# Side-chain swaps in a nanobody against a putative quinol monooxygenase

The target was a putative quinol monooxygenase from Streptomyces.

Target sequence: MTGGFALIARFELRDEAAADAFDALVDQMLADIKIHEPAALAYIVHTIPDEPMSRVFYELYEDQAAFDRHQEQRHAQCFLTEAEQHISALRVTFLHPDAGKCPTGI

Starting nanobody, numbered sequentially along the chain: QVQLQESGGGSVQAGGSLRLSCVASGSTSGFYRMDWYRQAPGKQRELVAGILLSGRADYGDFVKGRFTISRDNAKNTVYLQMDSLKPEDTAVYYCAAGYDSTGDEEYAYWGHGTQVTVSS

This is the structural model for those sequences.
């Protein structure tokens, strides 16, 4: 893989009910990403051991233009708008892919 | 490529009102948070107001109900309605936008600023 545009988004959730509602919204958005965004090369939602109210998204796009298009999608905007009531904090760290191993054929 | 452009600044007498606008343009939209900051000469930059994608807003303590932030997500525009202006509000006002739930100067995009001058 040559180049790419990546980020980590860390969400802190208000409580267990908020986490459940947040996860349902994520499922909806992921379905739309899989259908509509082939340039989103990875979009992986993580839980963190011993941190039940935290979620970490790893996102990898072909380039910044692909990320910008993702940000403009209705499903992405709806997700953030509806998720906001469940989130106590959102932190984004942008990354430049440097080196690594990626799954092939997945 | 993202550009923020402020407008609506100017001179006004104490007690007057101004409405600032900031339009985000370029290759991206959907900023989670948009803010107004201000900086007077010789002072540190301070948060005036911030607004999330949902419309939820917060304000600096000095605002005390005199200013109202709002956003139009379809136009990628944030507004600051400033009422009951005081000479102490004289500053350059900057628009900022980012993806965090709190403003972070290291990762936010910034406009070039618009001057607000309040005469007594």
């Amino acid at each position: 893989m040559t180049g790419g545009f990546a980020l980590i988004a860390r969400f802190e959730l208000r409580d267990e009910a908020a986490a459940d509602a947040f996860d349902a919204l994520v499922d909806q958005m992921l379905a739309d990403i899989k259908i509509h965004e082939p340039a989103a090369l990875a979009y992986i939602v993580h839980t963190i051991p011993d941190e039940p109210m935290s979620r970490v998204f790893y996102e990898l796009y072909e380039d910044q233009a692909a990320f910008d298009r993702h940000q403009e999608q209705r499903h992405a905007q709806c997700f953030l708008t509806e998720a906001e009531q469940h989130i106590s904090a959102l932190r984004v760290t942008f990354l430049h892919p440097d080196a690594g191993k990626c799954p092939t054929g997945i | 490529q993202v550009q923020l452009q402020e407008s609506g600044g100017g001179s006004v007498q104490a007690g007057g009102s101004l409405r600032l606008s900031c339009v985000a343009s370029g290759s991206t939209s959907g900023f989670y948070r948009m803010d107004w900051y201000r900086q007077a000469p010789g002072k540190q930059r301070e948060l005036v107001a911030g607004i999330l994608l949902s419309g939820r807003a917060d304000y600096g303590d000095f605002v005390k109900g005199r200013f109202t932030i709002s956003r139009d997500n379809a136009k990628n525009t944030v507004y600051l309605q400033m009422d009951s202006l005081k000479p102490e509000d004289t500053a350059v006002y900057y628009c900022a936008a980012g993806y965090d739930s709190t403003g972070d100067e290291e990762y936010a995009y910034w406009g070039h600023g618009t001057q607000v001058t309040v005469s007594s």

All structures and binding effects described here were predicted by computation, and none was measured.

## 1. Y107E

The first variant carried Y107E in the binder's CDR3 loop, where Tyr107 had no lasting contact with the target. Predicted binding after the swap was better than that of the starting design, so this variant became the incumbent, the design on which further swaps were built. Glu107 made no lasting contact either, leaving the gain unexplained.

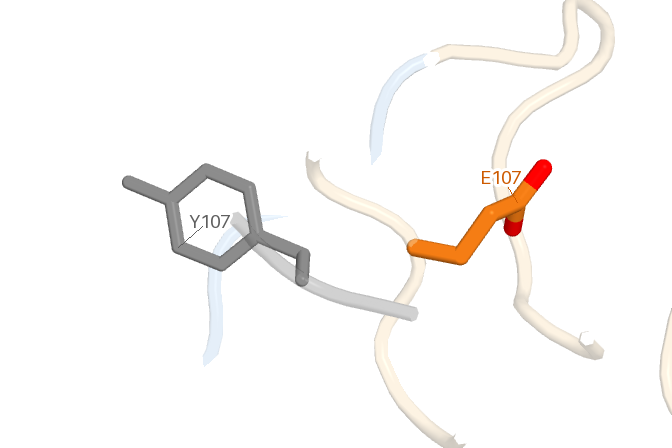
Y107E, with the old binder laid onto the new pose, the old side chain gray and the new one orange; target residues, blue in close-ups, are too distant to appear. Dashes in these pictures mark polar contacts in a single prediction; only those that persist from model to model count as bonds in the text.

## 2. R56K and D100G

R56K replaced the binder's Arg56, which lay against target Glu84 and formed a salt bridge with it. D100G removed a side chain that rested on target Arg91 and hydrogen-bonded to the backbone of Val92. With the incumbent as the baseline, the pair raised predicted affinity, and both swaps were kept.

Lys56 sat near the like charge of target Arg14, and Gly100 only grazed target Leu90. Binder Tyr32 shifted from target Leu80 to Glu84, binder Leu53 gained a backbone hydrogen bond to Glu84, and binder Gly30 lost one to target Gln71. This resettling may have outweighed the lost polar contacts, though the variant could not separate the two swaps.

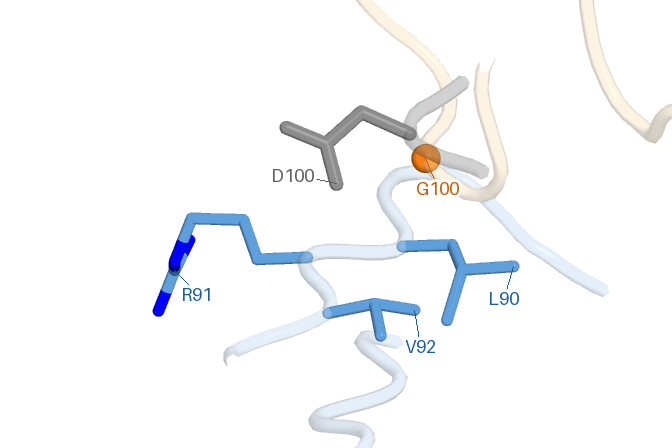
D100G beside target Leu90, Arg91 and Val92.

## 3. S101T

S101T altered a CDR3 serine that nestled against target Ala89 and Leu90 and hydrogen-bonded to the Leu90 backbone through both its main chain and its hydroxyl. The swap was predicted to weaken binding and was dropped.

Thr101 preserved those contacts, but binder Tyr32 slid from target Glu84 back to Leu80, and binder Leu53 lost its hydrogen bond to Glu84. Threonine's extra methyl group may have nudged the binder enough to disturb the other loops.

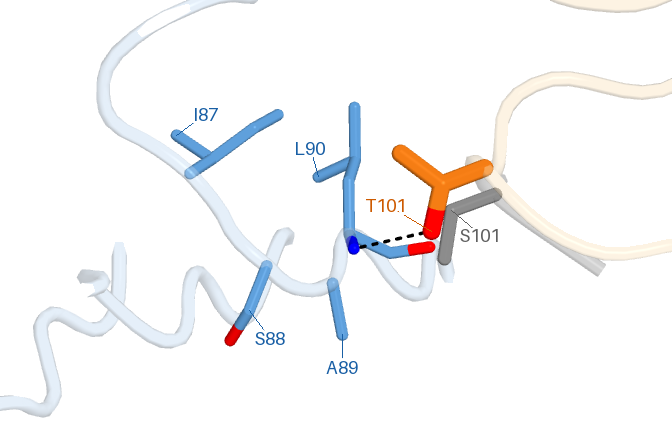
S101T with target Ile87, Ser88, Ala89 and Leu90.

## 4. S29I and L52K

This variant combined S29I, at a CDR1 serine that brushed target Gln71, Glu72 and Gln77, with L52K, at a CDR2 leucine that leaned on target Glu84. Much weaker binding was computed for the pair, and neither swap was kept.

The binder could no longer be placed reliably, so there were no new contacts to interpret. A greasy isoleucine among polar residues or a charge in place of leucine could each have been responsible.

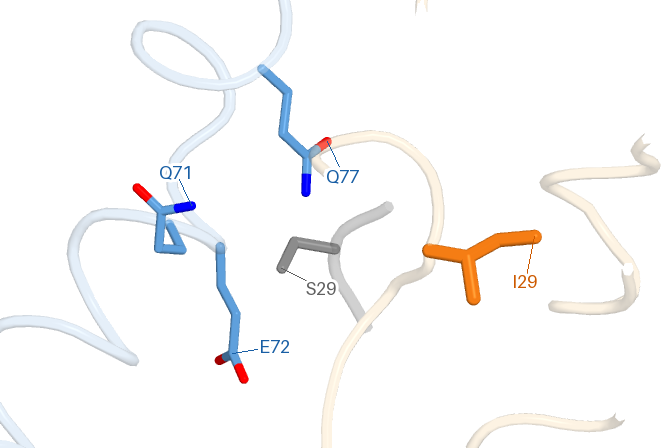
S29I near target Gln71, Glu72 and Gln77, with the variant laid onto the earlier design's pose.

## 5. L53N

L53N replaced the CDR2 leucine that packed against target Leu80 and made a backbone hydrogen bond to Glu84. Judged against the incumbent, the variant's modelled hold on the target was far looser, and leucine stayed.

Asn53 only skimmed target Thr81 and Glu84, and a new salt bridge from binder Asp104 to target Arg91 did not compensate. A small polar amide probably could not replace the hydrophobic contact between the leucines.

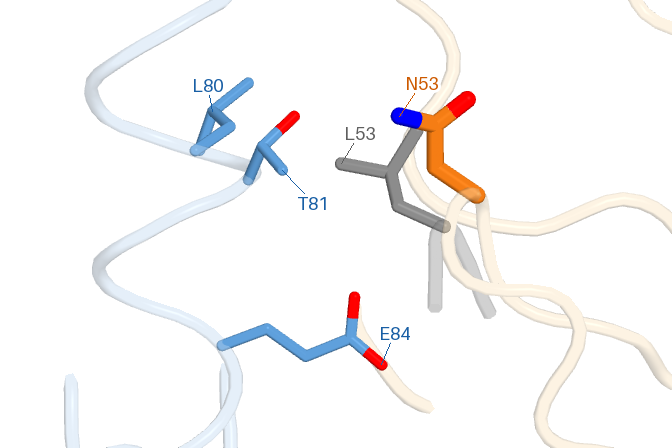
L53N with target Leu80, Thr81 and Glu84.

## 6. G100D

G100D returned aspartate to the binder position where glycine lightly touched target Leu90. It made for a worse predicted binder, so Gly100 remained.

Asp100 packed and formed a salt bridge with target Arg91 and bonded to the Val92 backbone. Binder Gly30 regained its bond to target Gln71, but binder Leu53 lost its bond to Glu84. This reversal isolated glycine's benefit, at least alongside Lys56. Attractive as the aspartate's contacts looked, they may have held the binder in a less favorable position overall.

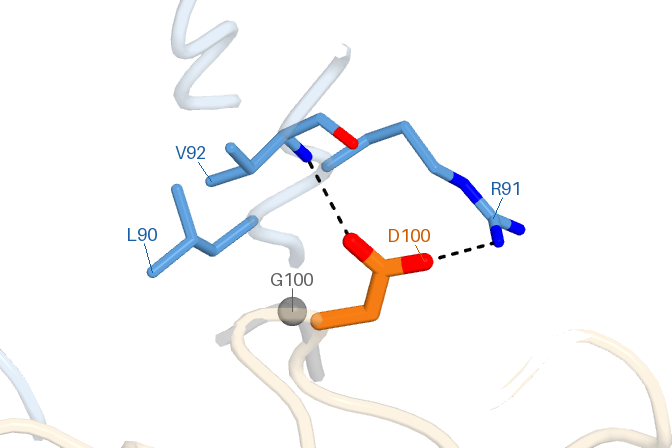
G100D beside target Leu90, Arg91 and Val92.

## 7. S29R

S29R put a long, positive side chain where binder Ser29 lay at the fringe of target Gln71, Glu72 and Gln77. Predicted binding after the swap was worse than that of the incumbent, which was retained.

Arg29 found no stable partner despite the nearby glutamate. An exposed charge pair often repays little of the cost of ordering a flexible side chain, which may have applied here.

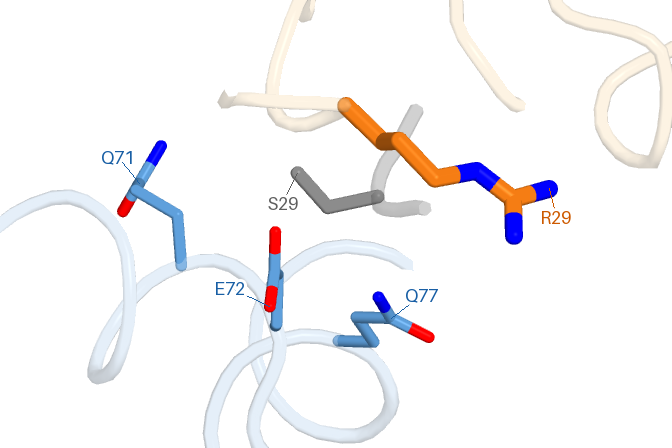
S29R near target Gln71, Glu72 and Gln77.

## 8. S29L

S29L gave the same binder serine, with its glancing contacts to target Gln71, Glu72 and Gln77, a hydrophobic replacement. Relative to the incumbent, it sharply lowered predicted affinity and was discarded.

Leu29 just reached target Glu72. Binder Thr28 settled against target Asp68 and binder Lys56 moved clear of target Arg14, but binder Ser101 lost its packing with target Ala89. Leucine was probably a poor match for this polar patch and may have shifted the whole binder.

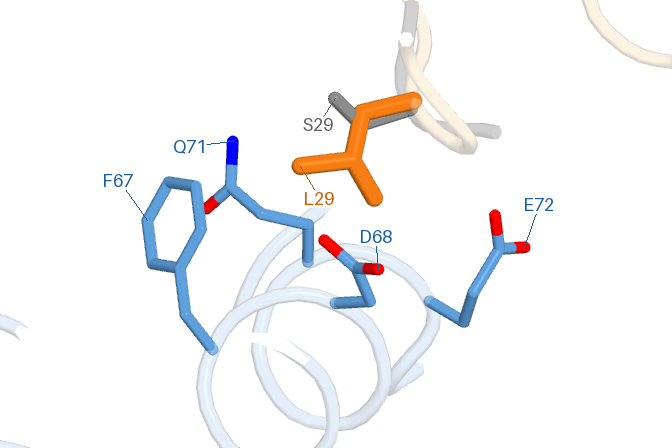
S29L with target Phe67, Asp68, Gln71 and Glu72, the old binder laid onto the new pose.

## 9. L53E

L53E introduced a negative charge where binder Leu53 met target Leu80 and made its backbone hydrogen bond to Glu84. The swap greatly weakened predicted binding and was not kept.

Glu53 held no persistent contact, and binder Tyr32 and Ser54 lost, respectively, their packing and backbone bond with target Glu84. As with asparagine, the likely cost was the missing hydrophobic contact, perhaps compounded by repulsion between the glutamates.

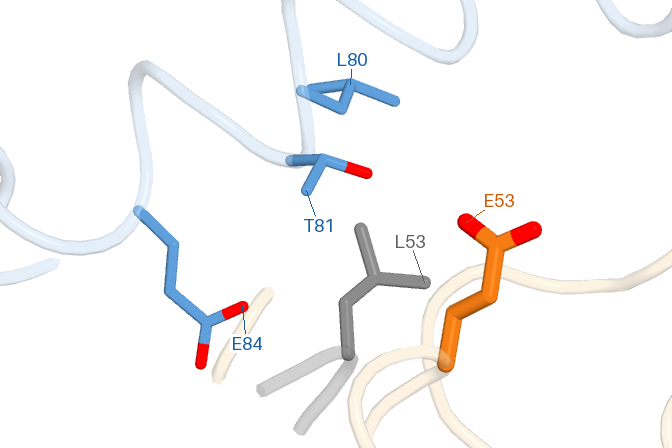
L53E with target Leu80, Thr81 and Glu84.

## 10. S101W

S101W placed the largest side chain where binder Ser101 sat against target Ala89 and bonded to the Leu90 backbone. The computation gave far weaker binding, and serine stayed.

No dependable pose emerged. Because backbone pairing brings two chains very close, there was plausibly too little room for an indole ring.

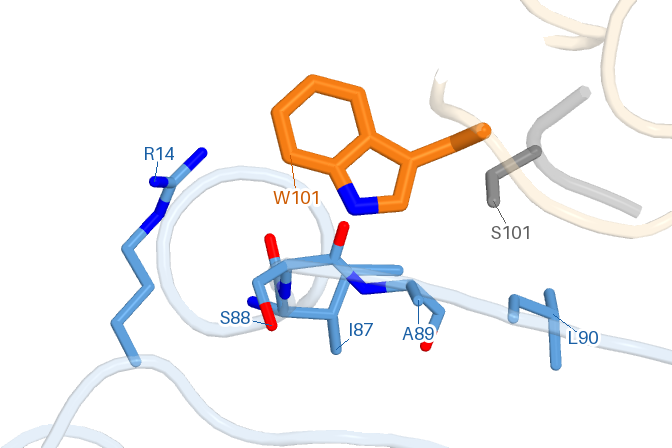
S101W with target Arg14, Ile87, Ser88, Ala89 and Leu90.

## 11. Y32K and Y99N

Y32K and Y99N replaced two binder tyrosines. Tyr32 lay on target Glu84 and Leu90, while Tyr99 lay on target Phe67, Val92 and Phe94. The variant's predicted hold was far looser than the incumbent's, and both tyrosines were retained.

The modelling could not place this binder with confidence. Losing aromatic cover over hydrophobic target residues was the likely cause, but the damage could not be divided between the swaps.

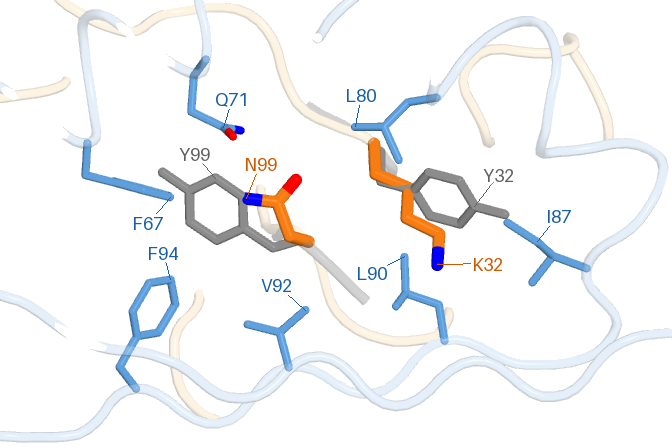
Y32K and Y99N laid onto the earlier design's pose, with target residues including Phe67, Leu90, Val92 and Phe94.

## 12. Y99E

Y99E changed only the binder tyrosine covering target Phe67, Val92 and Phe94. It made for a much worse predicted binder and was rejected.

Again the pose was uncertain. This time position 99 alone accounted for the loss, probably because a carboxylate is costly to bury against nonpolar residues and lacks the ring's broad packing surface.

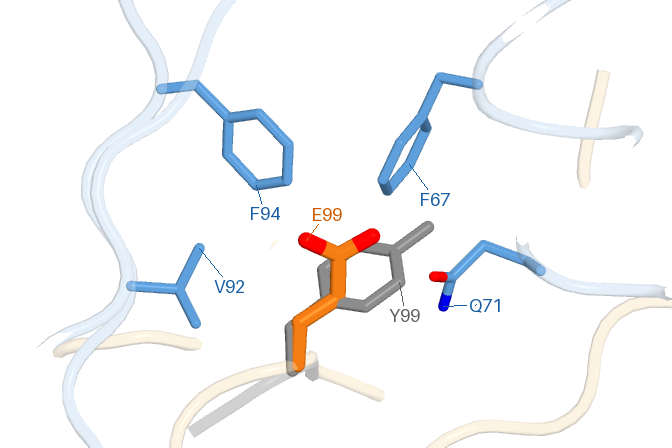
Y99E laid onto the earlier design's pose, with target Phe67, Gln71, Val92 and Phe94.

## 13. S101Q

S101Q offered a longer polar group in place of the binder serine that contacted target Ala89 and Leu90. Binding after the swap was predicted to be far worse than that of the incumbent, which stood.

Gln101 kept the main-chain bond with target Leu90 but lost the packing and the side-chain bond. Binder Gly30 and Tyr32 picked up target Gln71 and Leu80, respectively, while binder Leu53 lost its bond to Glu84. Polarity alone seemed insufficient, as the hydrogen-bonding group probably had to sit close to the backbone.

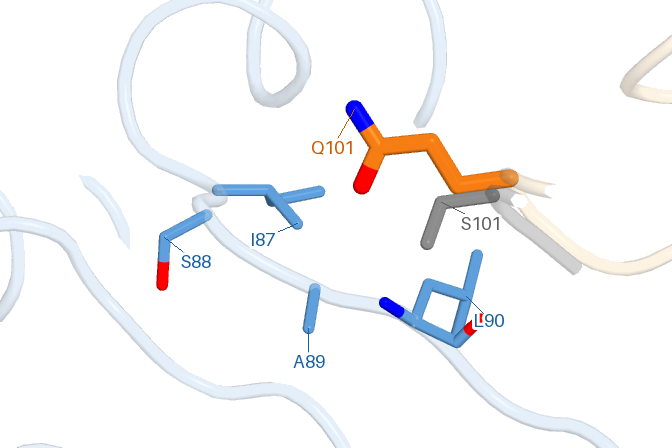
S101Q with target Ile87, Ser88, Ala89 and Leu90.

## 14. Y32S and G100L

Y32S removed the binder ring resting on target Glu84 and Leu90, and G100L added bulk where glycine scarcely reached Leu90. With the incumbent as the baseline, the pair lowered computed affinity steeply, and neither was carried forward.

There was no trustworthy pose to inspect. Lost aromatic packing, a crowded or stiffer CDR3, or both could have explained the result.

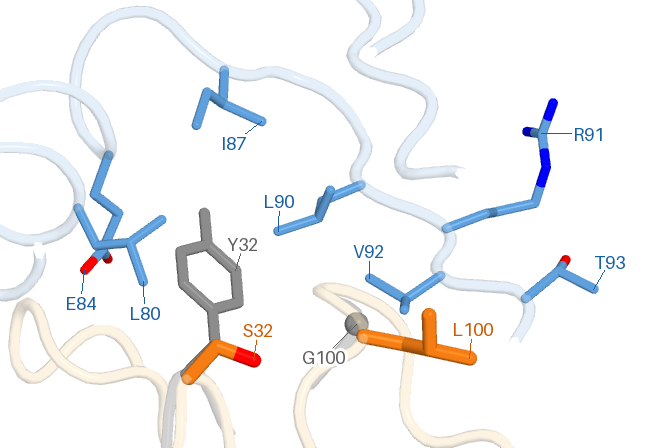
Y32S and G100L laid onto the earlier design's pose, with target residues including Glu84, Ile87, Leu90 and Arg91.

## 15. L52I

L52I moved the branch point of the binder leucine that leaned on target Glu84. It weakened modelled binding and was set aside.

Ile52 still packed against Glu84, but its neighbor Leu53 lost the backbone hydrogen bond to that target residue. Branching nearer the main chain may have altered how CDR2 sat.

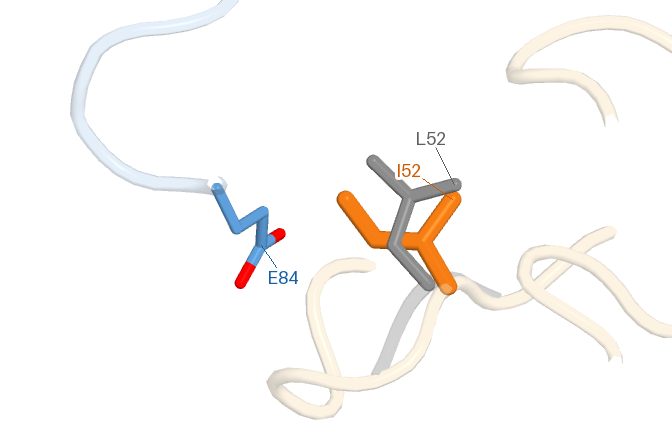
L52I beside target Glu84.

## 16. L52S

L52S exchanged the same binder leucine, packed against target Glu84, for a small polar residue. Weaker binding was computed, so Leu52 stayed.

Ser52 hydrogen-bonded to Glu84, yet the packing disappeared, as did the backbone bond from binder Leu53. Together with the isoleucine result, this suggested that leucine's particular shape helped position its neighbor.

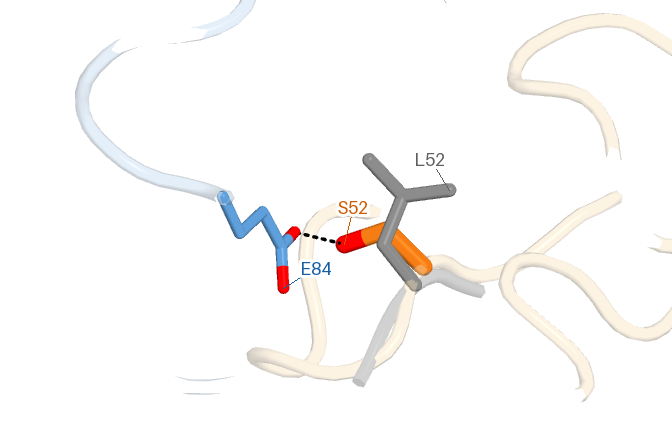
L52S beside target Glu84.

## 17. G30I

G30I added a branched hydrophobic side chain in CDR1, where the incumbent's Gly30 had no consistent target contact. Judged against the incumbent, the variant's predicted hold was firmer, and it took over.

Ile30 packed against target Gln77. Binder Ser27 gained a hydrogen bond to target Glu72, binder Thr28 a backbone bond to Gln77, and binder Tyr32 a contact with target Ile87. Isoleucine probably filled unused space and steadied the loop, helping its neighbors engage.

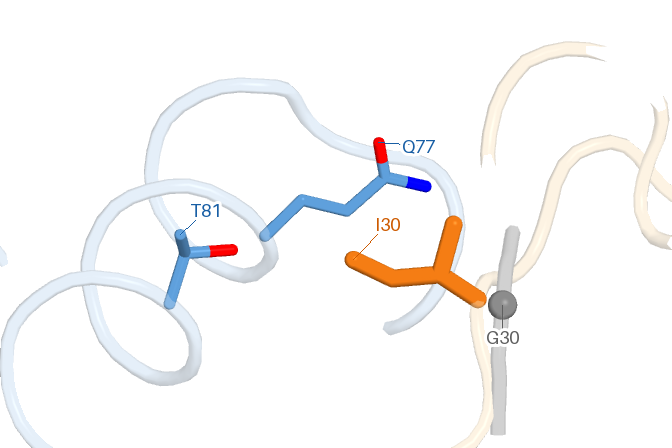
G30I with target Gln77 and Thr81.

## 18. S101M

S101M put a flexible, nonpolar chain in place of the binder serine that packed with target Ala89 and Leu90 and bonded to the latter's backbone. It made for a worse binder in the prediction and was dropped.

Met101 lay on target Ile87 and Leu90 and kept the main-chain bond, but lost the hydroxyl's bond and the Ala89 contact. CDR1 also rearranged, trading hydrogen bonds to target Glu72 and Gln77 for ones to Asp68 and Gln71. The new packing apparently did not repay the loss of serine's close fit.

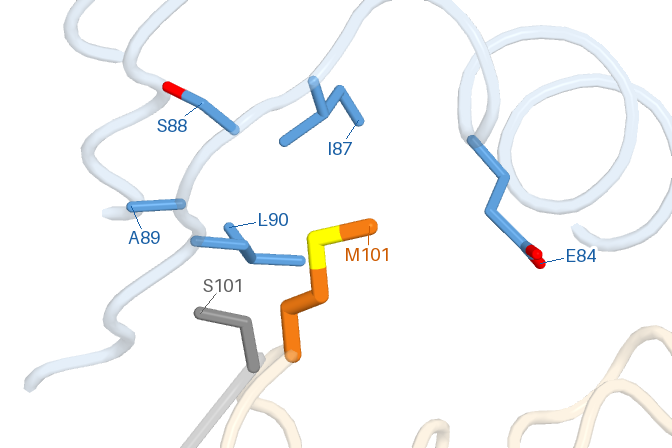
S101M with target Glu84, Ile87, Ser88, Ala89 and Leu90.

## 19. S29Q

S29Q lengthened binder Ser29, which now made only passing contact with target Asp68, Gln71, Glu72 and Gln77. Predicted binding after the swap was better than that of the incumbent, and it was kept.

Gln29 packed against target Gln71, although binder Glu106 lost contact with target Arg91. A neutral amide may have suited this polar patch better than arginine or leucine had. Those were tried before Ile30 was present, however, so the comparison was imperfect.

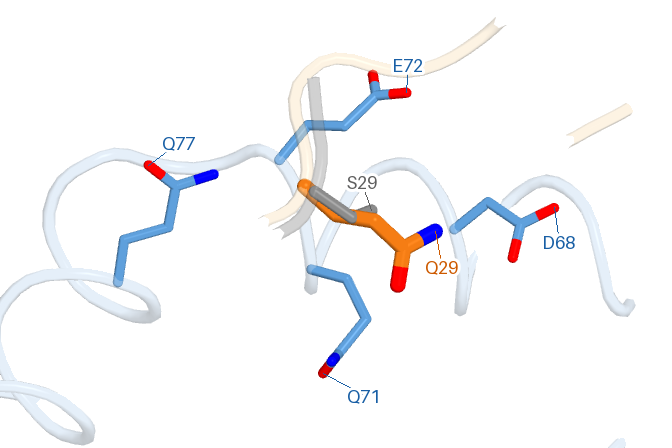
S29Q with target Asp68, Gln71, Glu72 and Gln77.

## The final design

Variant 19 was the best overall. It carried S29Q, G30I, R56K, D100G and Y107E, and was predicted to bind far better than the starting design, with a confidently modelled interface.

Final sequence: QVQLQESGGGSVQAGGSLRLSCVASGSTQIFYRMDWYRQAPGKQRELVAGILLSGKADYGDFVKGRFTISRDNAKNTVYLQMDSLKPEDTAVYYCAAGYGSTGDEEEAYWGHGTQVTVSS

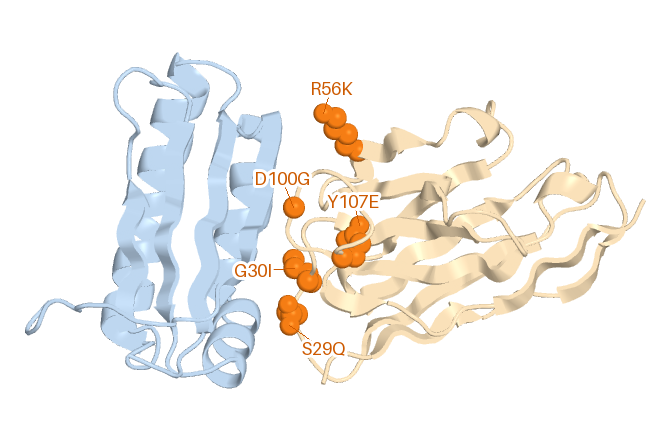
The final complex, with the target pale blue, the binder pale orange and the side chains that differ from the start as orange spheres.

## What this target wants from a binder

The predictions favored an aromatic residue at binder position 99, over target Phe67, Val92 and Phe94, and a hydrophobic leucine at 53, against target Leu80. Binder Tyr32 covered target Glu84, Ile87 and Leu90 and probably mattered too, though it was never swapped alone.

Along the target strand around Leu90, they favored small binder residues: glycine at 100 and serine at 101, where every replacement fared worse. Around target Glu84, they favored binder Leu52 and an intact backbone bond from Leu53, whose loss accompanied many setbacks. In CDR1, they favored neutral, polar Gln29 against target Gln71 and space-filling Ile30 against target Gln77. Binder Glu107 helped for no visible reason, and Lys56 was never tested separately.

The predictions argued against polar or acidic replacements at binder positions 53 and 99, extra bulk at 101, and leucine or arginine at 29. They also cautioned against trusting a new salt bridge or hydrogen bond without checking what the rest of the interface gave up for it.